The target is the antitermination protein NusG from Flavobacteriaceae, a bacterial transcription elongation factor. Its site combined the end of a helix and the loop that follows, with a second helical patch and a few charged side chains nearby.

Target sequence: MNWYVVYTKPKWEKKVAEQLIQKGIECYCPLVTQVRQWSDRKKKVEVPLFNSYVFVRLAENDRNLVFQSSGVVRYLFWLGKPAIVRDEEINTIKKWLAVPDKYEISVASLQVGDKVVLESGPFKSQEAVVQEVNRNNCILVLESMGCVLKMKKI

Starting binder, a nanobody (VHH): QGQLVESGGGLVQPGGSLRLSCADAGDGFSKYAMAWYRQAPGKERELVARIGVDGSTNYADFVKGRFTISRDNAKSTLYLQMNSLKPEDTAMYYCARAELLRGGDYLIYWGQGTRVTVSA

This is the structural model for those sequences.
Amino acid sequence: MNWYVVYTKPKWEKKVAEQLIQKGIECYCPLVTQVRQWSDRKKKVEVPLFNSYVFVRLAENDRNLVFQSSGVVRYLFWLGKPAIVRDEEINTIKKWLAVPDKYEISVASLQVGDKVVLESGPFKSQEAVVQEVNRNNCILVLESMGCVLKMKKI
Amino acid sequence: QGQLVESGGGLVQPGGSLRLSCADAGDGFSKYAMAWYRQAPGKERELVARIGVDGSTNYADFVKGRFTISRDNAKSTLYLQMNSLKPEDTAMYYCARAELLRGGDYLIYWGQGTRVTVSA
């Protein structure tokens, strides 16, 4: 059983996750709260942290099951293979989103400097790579997705 | 509470059959996809079979047509018919119910398990 990344039609992330759960497929669609201006007032909405991505936990032989959902486009590939996200990386995302009042969380592209820190750091094991940039900022490196998740203290 | 209670496990000879049951005391059984998992001593918990809200089913490769997952929504009960049992099927069997929570989290509710032992 591995975590794979499903690419969905734009704005279908929540709908795909619901459809997959109704098939008994373990999935995760991380959401963040945004404040949006609506007419003359502000409204809190939950939006996907990763646009067009849903994480699914499946055996390799079962990967085609996701195509039973009409909003699924394809799997994300990394270096010519289906992207695999580690359990520790998924668990770190869940932990960071559980404390929304103190931190702002955003997604950014993986840069060359991020890889150097990854290779030289204490994270040679299968554990998630978390880097403290300074006292108020942490980075989770999601190498197989080509991105990093940034956590900034508010 | 939504407690899941498995029953029907026991000792059986190779080639024998067992029918596992899982009663869901919670509300809304018919709204959830359900699954059976198993865990042999010293091994990771592994999927045996899943059944969707629409009744669609999917089985692990090792099942090879020997097991049948089914559900009775009127009785809020999940079943696993196990035929042609092998010693390799010896494990604790768990009922599982999956729910997508607010915030996009996936939560699995587990039963206590029922033991299946297949030995000569």

Numbering is sequential along each chain and follows no antibody scheme. The binder's CDR3 lay along the target from Ala17 to Leu31, while CDR2 met target Gln22 to Gly24, Asp62 and Leu65. All structures here were computed, and every effect on binding is a prediction rather than a measurement. Each design was made from, and compared with, the best one so far, called the reference.

## Design 1: Y106R

Binder Tyr106, in CDR3, rested against target Ile21, Ile25, Glu26 and Cys27. Versus the reference, the Y106R variant was predicted to be the weaker binder. It could not be placed reliably, but a long, charged side chain may suit this partly hydrophobic patch poorly.

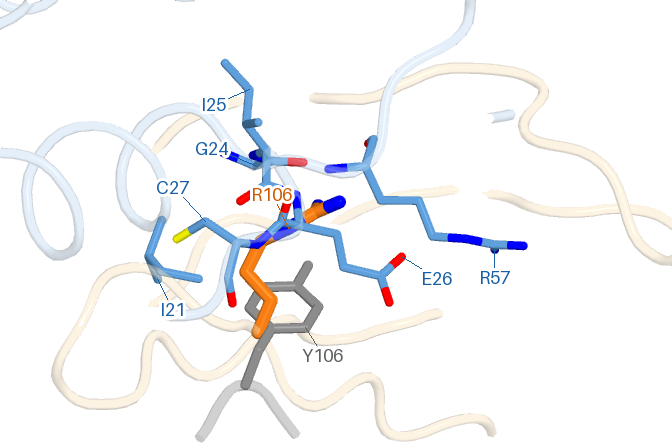
Y106R overlaid on the reference pose, with the old side chain gray, the new one orange and target residues, including Ile21, Glu26 and Cys27, blue. Each close-up shows one of several predicted models, with close polar atoms joined by dashes; the text counts only contacts that most of the models share.

## Design 2: R50L

In CDR2, Arg50 lay against target Gly24, hydrogen-bonded to its backbone and formed a salt bridge with target Asp62. R50L disfavored binding in the prediction. No dependable pose emerged, though leucine's inability to make either polar interaction is a likely cause.

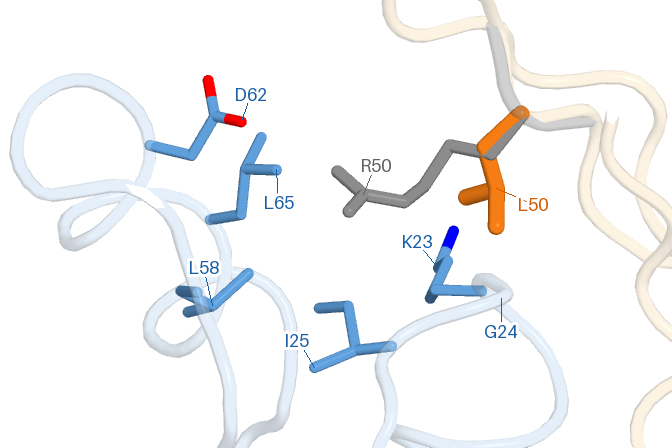
R50L overlaid on the reference pose, near target Gly24, Asp62 and Leu65.

## Design 3: N58G

Asn58 of CDR2 leaned on target Leu65. The N58G variant was expected to bind less tightly than the reference. Its placement was uncertain, but removing the side chain presumably gave up that contact and may have loosened the backbone.

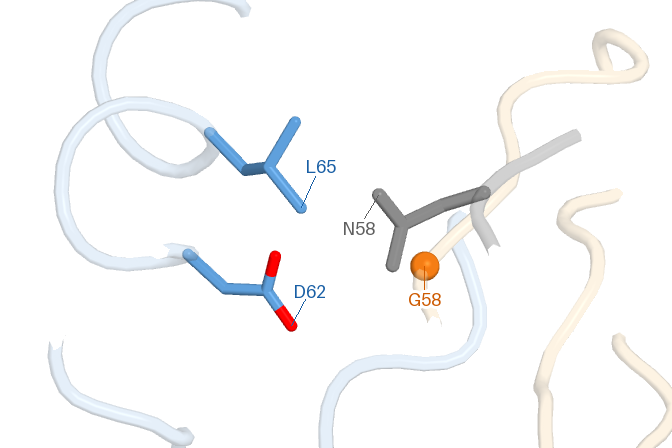
N58G beside target Asp62 and Leu65.

## Design 4: I108F

Ile108, late in CDR3, touched target Glu26. I108F was expected to raise affinity greatly, and this design became the reference. Phe108 reached target Gly24 as well as Glu26, and binder Ala98 gained contact with target Ile21, while binder Arg102 lost its salt bridge to target Glu46. The broad ring probably covered the target loop better.

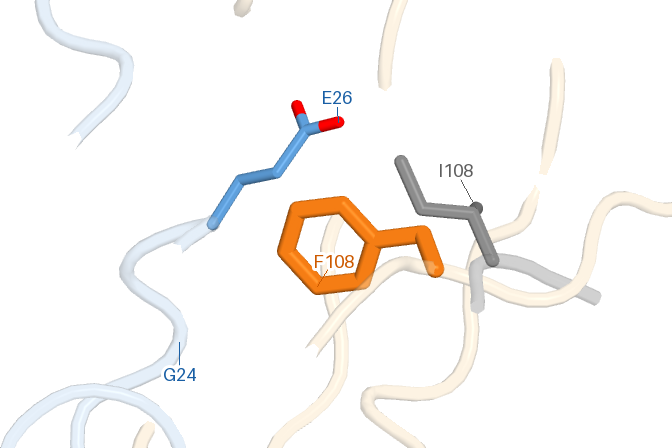
I108F beside target Gly24 and Glu26.

## Design 5: Y106V

Binder Tyr106 now contacted target Ala17, Ile21 and Cys27, with a backbone-to-backbone hydrogen bond to Cys27. For predicted binding, Y106V was strongly detrimental. No trustworthy pose was found. Valine offers neither tyrosine's reach nor its hydroxyl, and either loss could have mattered.

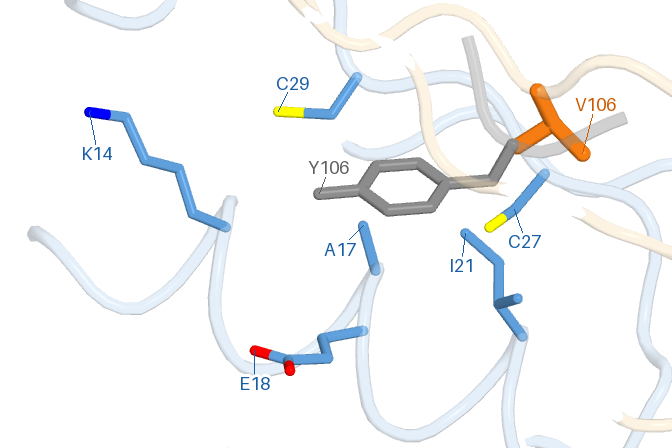
Y106V among target Ala17, Ile21 and Cys27.

## Design 6: Y106R

Arginine again replaced binder Tyr106, which lay on target Ala17, Ile21 and Cys27, this time with Phe108 in the binder. Against the reference, the variant's computed binding was judged far worse. Its pose was again unresolved, but the repeated result suggests that arginine itself was a poor match here.

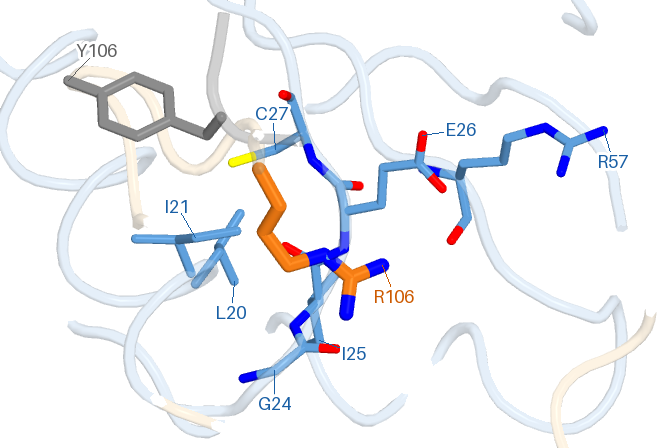
Y106R overlaid on the reference pose, near target Ile21, Glu26, Cys27 and Arg57.

## Design 7: G104R

Gly104 of CDR3 shared a backbone hydrogen bond with target Cys29. Versus the reference, the G104R variant was modelled as the weaker binder. Arg104 formed a salt bridge with target Glu46, but the backbone bond disappeared, and binder Asp105 lost both its packing and its salt bridge with target Lys94. The new charge pair apparently did not make up for disturbing the loop.

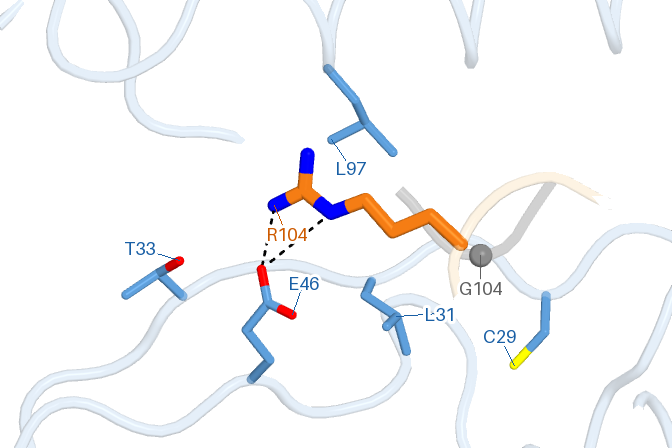
G104R near target Cys29, Leu31 and Glu46.

## Design 8: G104A

This edit added only a methyl group to binder Gly104, the backbone partner of target Cys29. G104A was predicted to disfavor binding. Ala104 kept the hydrogen bond and touched target Lys14 and Leu31, yet binder Asp105 no longer packed against target Lys94. Together with G104R, this suggests that the loop sat best with glycine's small size and backbone freedom.

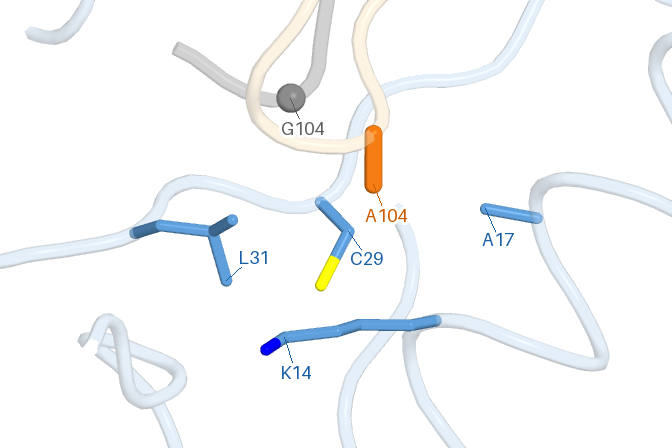
G104A near target Lys14, Cys29 and Leu31.

## Design 9: A98L

Ala98, near the start of CDR3, touched target Ile21. The A98L variant was expected to bind more tightly than the reference, and the edit was carried forward. Leu98 kept that contact and extended to target Gly24 and Ile25, probably filling space at the helix end with nonpolar surface.

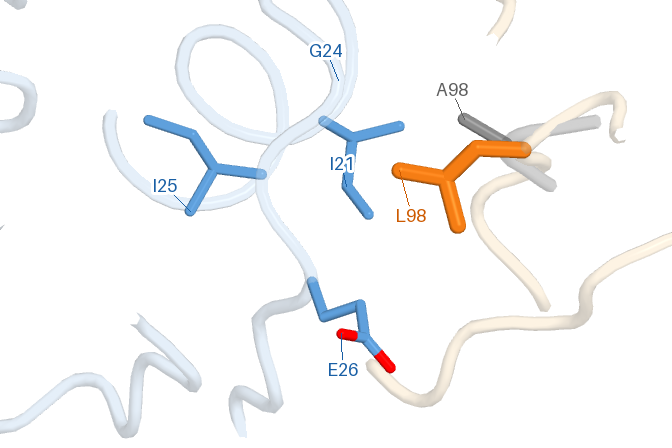
A98L beside target Ile21, Gly24 and Ile25.

## Design 10: D105E

Asp105 of CDR3 sat against target Tyr28 and Lys94, forming a salt bridge with the lysine. D105E was expected to lower affinity sharply. The variant's contacts could not be established. Since glutamate keeps the charge, its extra length was the likelier problem.

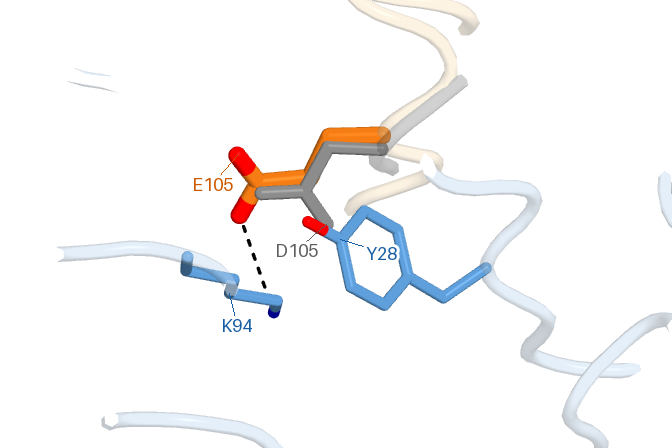
D105E beside target Tyr28 and Lys94.

## Design 11: D105W

Tryptophan next replaced binder Asp105 at its contact with target Tyr28 and Lys94. For modelled binding, D105W was highly detrimental. No reliable arrangement was obtained, but both edits at this position are consistent with a spot that suits a short side chain.

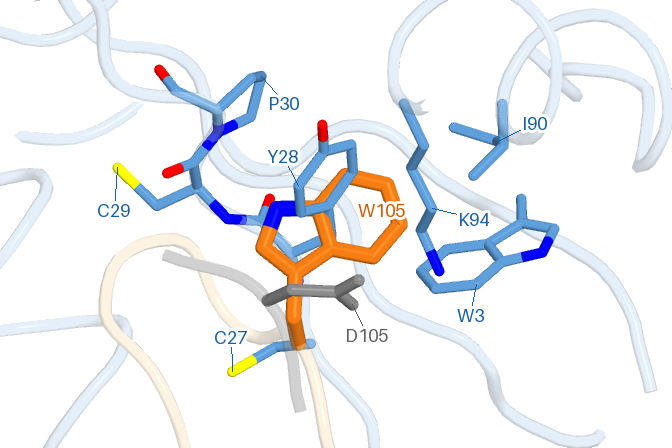
D105W overlaid on the reference pose, near target Tyr28, Pro30 and Lys94.

## Design 12: Y106T

In the current reference, binder Tyr106 touched target Trp3, Ile21, Glu26 and Cys27 and hydrogen-bonded to Glu26. The Y106T variant's predicted binding was judged better, and it became the reference.

Thr106 lay against target Ile21 and Glu26 and hydrogen-bonded to the Cys27 backbone through both its own backbone and its side chain. Binder Leu100 gained contact with target Ala17, while binder Leu98 lost target Ile25 and binder Asp105 lost its salt bridge to target Lys94. A short side chain with a hydroxyl probably suited the exposed target backbone. Similarly shaped valine lacks that group, although it was tried before A98L was present.

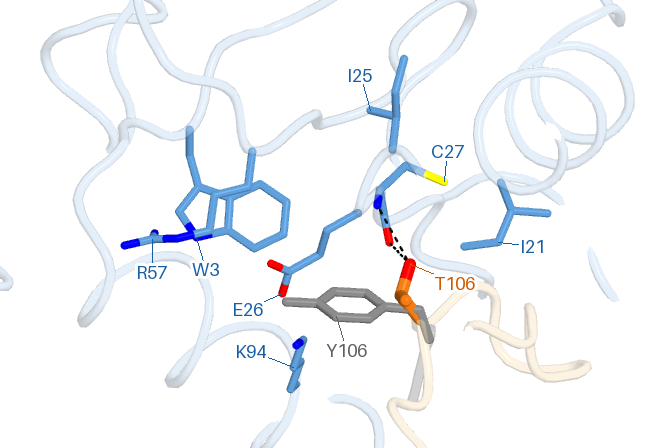
Y106T among target Trp3, Ile21, Glu26 and Cys27.

## Design 13: F108V

Binder Phe108 rested on target Glu26. Versus the reference, the F108V variant was predicted to bind more weakly. Val108 only grazed Glu26, and binder Asn58 lost a hydrogen bond to target Asp62. Like isoleucine, valine probably covered too little of the loop.

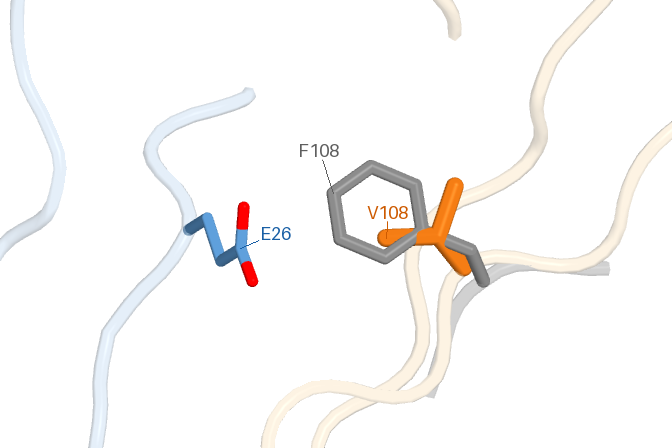
F108V beside target Glu26.

## Design 14: S56T

Ser56 of CDR2 made only glancing contact with target Lys23. S56T had a roughly neutral influence on computed binding and was not kept. Thr56 merely brushed target Lys23 and Gln68, suggesting a position too peripheral for an added methyl to matter.

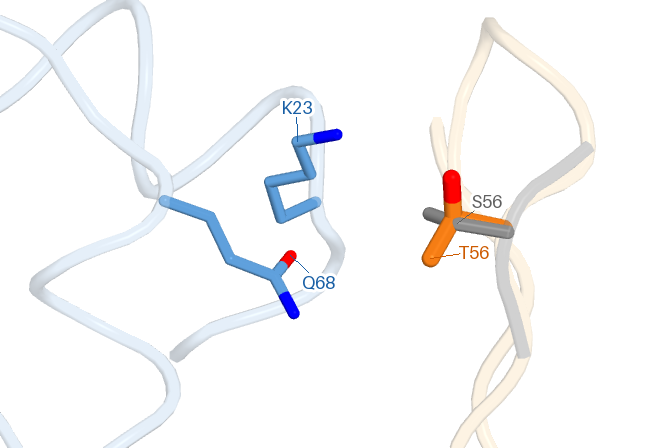
S56T near target Lys23 and Gln68.

## Design 15: N58P

Binder Asn58 now hydrogen-bonded to target Asp62 besides touching Leu65. The N58P variant was expected to bind about as well as the reference, which stayed unchanged. Pro58 lost the hydrogen bond but kept the Leu65 contact. Given the glycine result, packing or backbone restraint seemed to matter more than that bond.

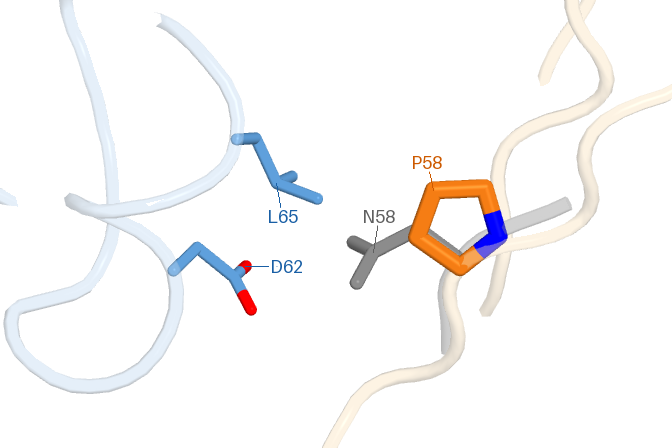
N58P beside target Asp62 and Leu65.

## Design 16: G103L

Gly103 of CDR3 skimmed target Tyr28, Cys29, Pro30 and Leu31. G103L was expected to leave affinity essentially intact and was not carried forward. Leu103 made equally faint contact with the same residues, so its side chain probably pointed away from the target.

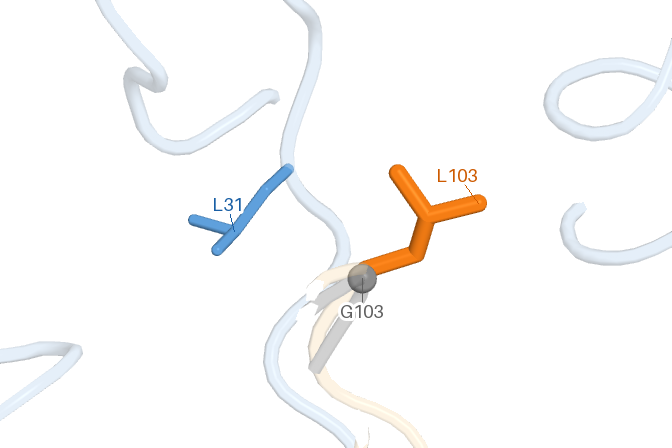
G103L near target Leu31.

## Design 17: V53I

Val53 of CDR2 lay against target Gln22, and their backbones shared a hydrogen bond. For predicted binding, V53I was about neutral, and valine stayed. Ile53 preserved both interactions, and its extra carbon apparently added little.

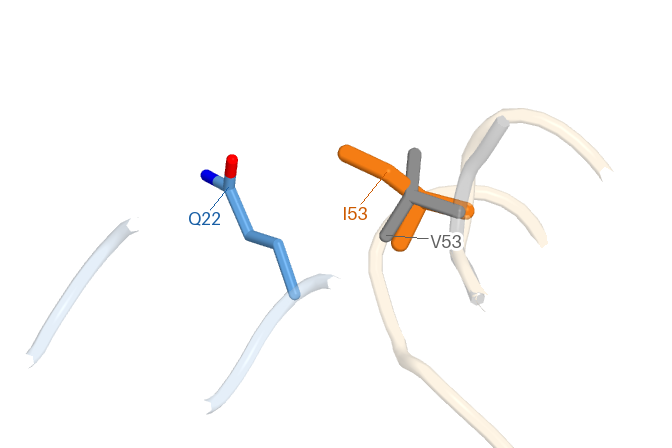
V53I beside target Gln22.

## The resulting binder

Design 12, carrying A98L, Y106T and I108F, was the best overall. Its predicted binding was far better than that of the start, and its interface was modelled with confidence.

Final sequence: QGQLVESGGGLVQPGGSLRLSCADAGDGFSKYAMAWYRQAPGKERELVARIGVDGSTNYADFVKGRFTISRDNAKSTLYLQMNSLKPEDTAMYYCARLELLRGGDTLFYWGQGTRVTVSA

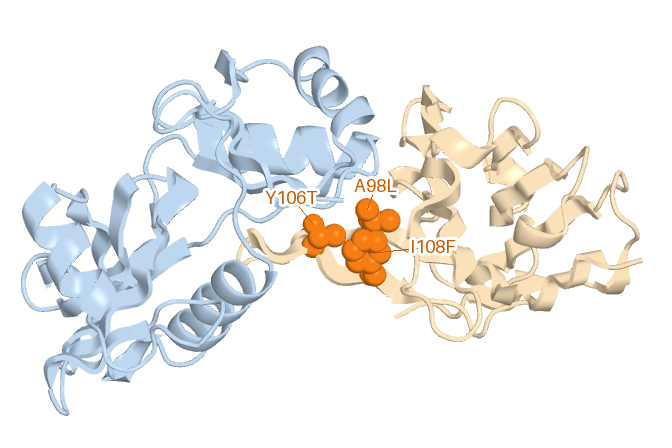
The whole final complex, with the target pale blue, the binder pale orange and the side chains changed by A98L, Y106T and I108F as orange spheres.

## What the target wants

The predictions favored a CDR3 that hydrogen-bonds to the target's loop backbone and covers the neighbouring helix end. That meant binder Gly104 against target Cys29, the short Asp105 against Tyr28, and the small, hydroxyl-bearing Thr106 against Cys27. Larger nonpolar side chains were preferred at binder positions 98 and 108, with leucine over target Ile21 and Gly24 and phenylalanine over Glu26.

In CDR2, the predictions favored Arg50 bridging target Gly24 and Asp62, and a residue at 58 able to touch target Leu65. Binder positions 53, 56 and 103 each tolerated the one edit tried. Binder Ala33, Asp54, Asp61 and Leu100 also contacted the target but were never varied.

The edits to avoid, by these predictions, were arginine or valine at 106, alanine or arginine at 104, a longer or bulkier residue at 105, a smaller branched one at 108, leucine at 50 and glycine at 58.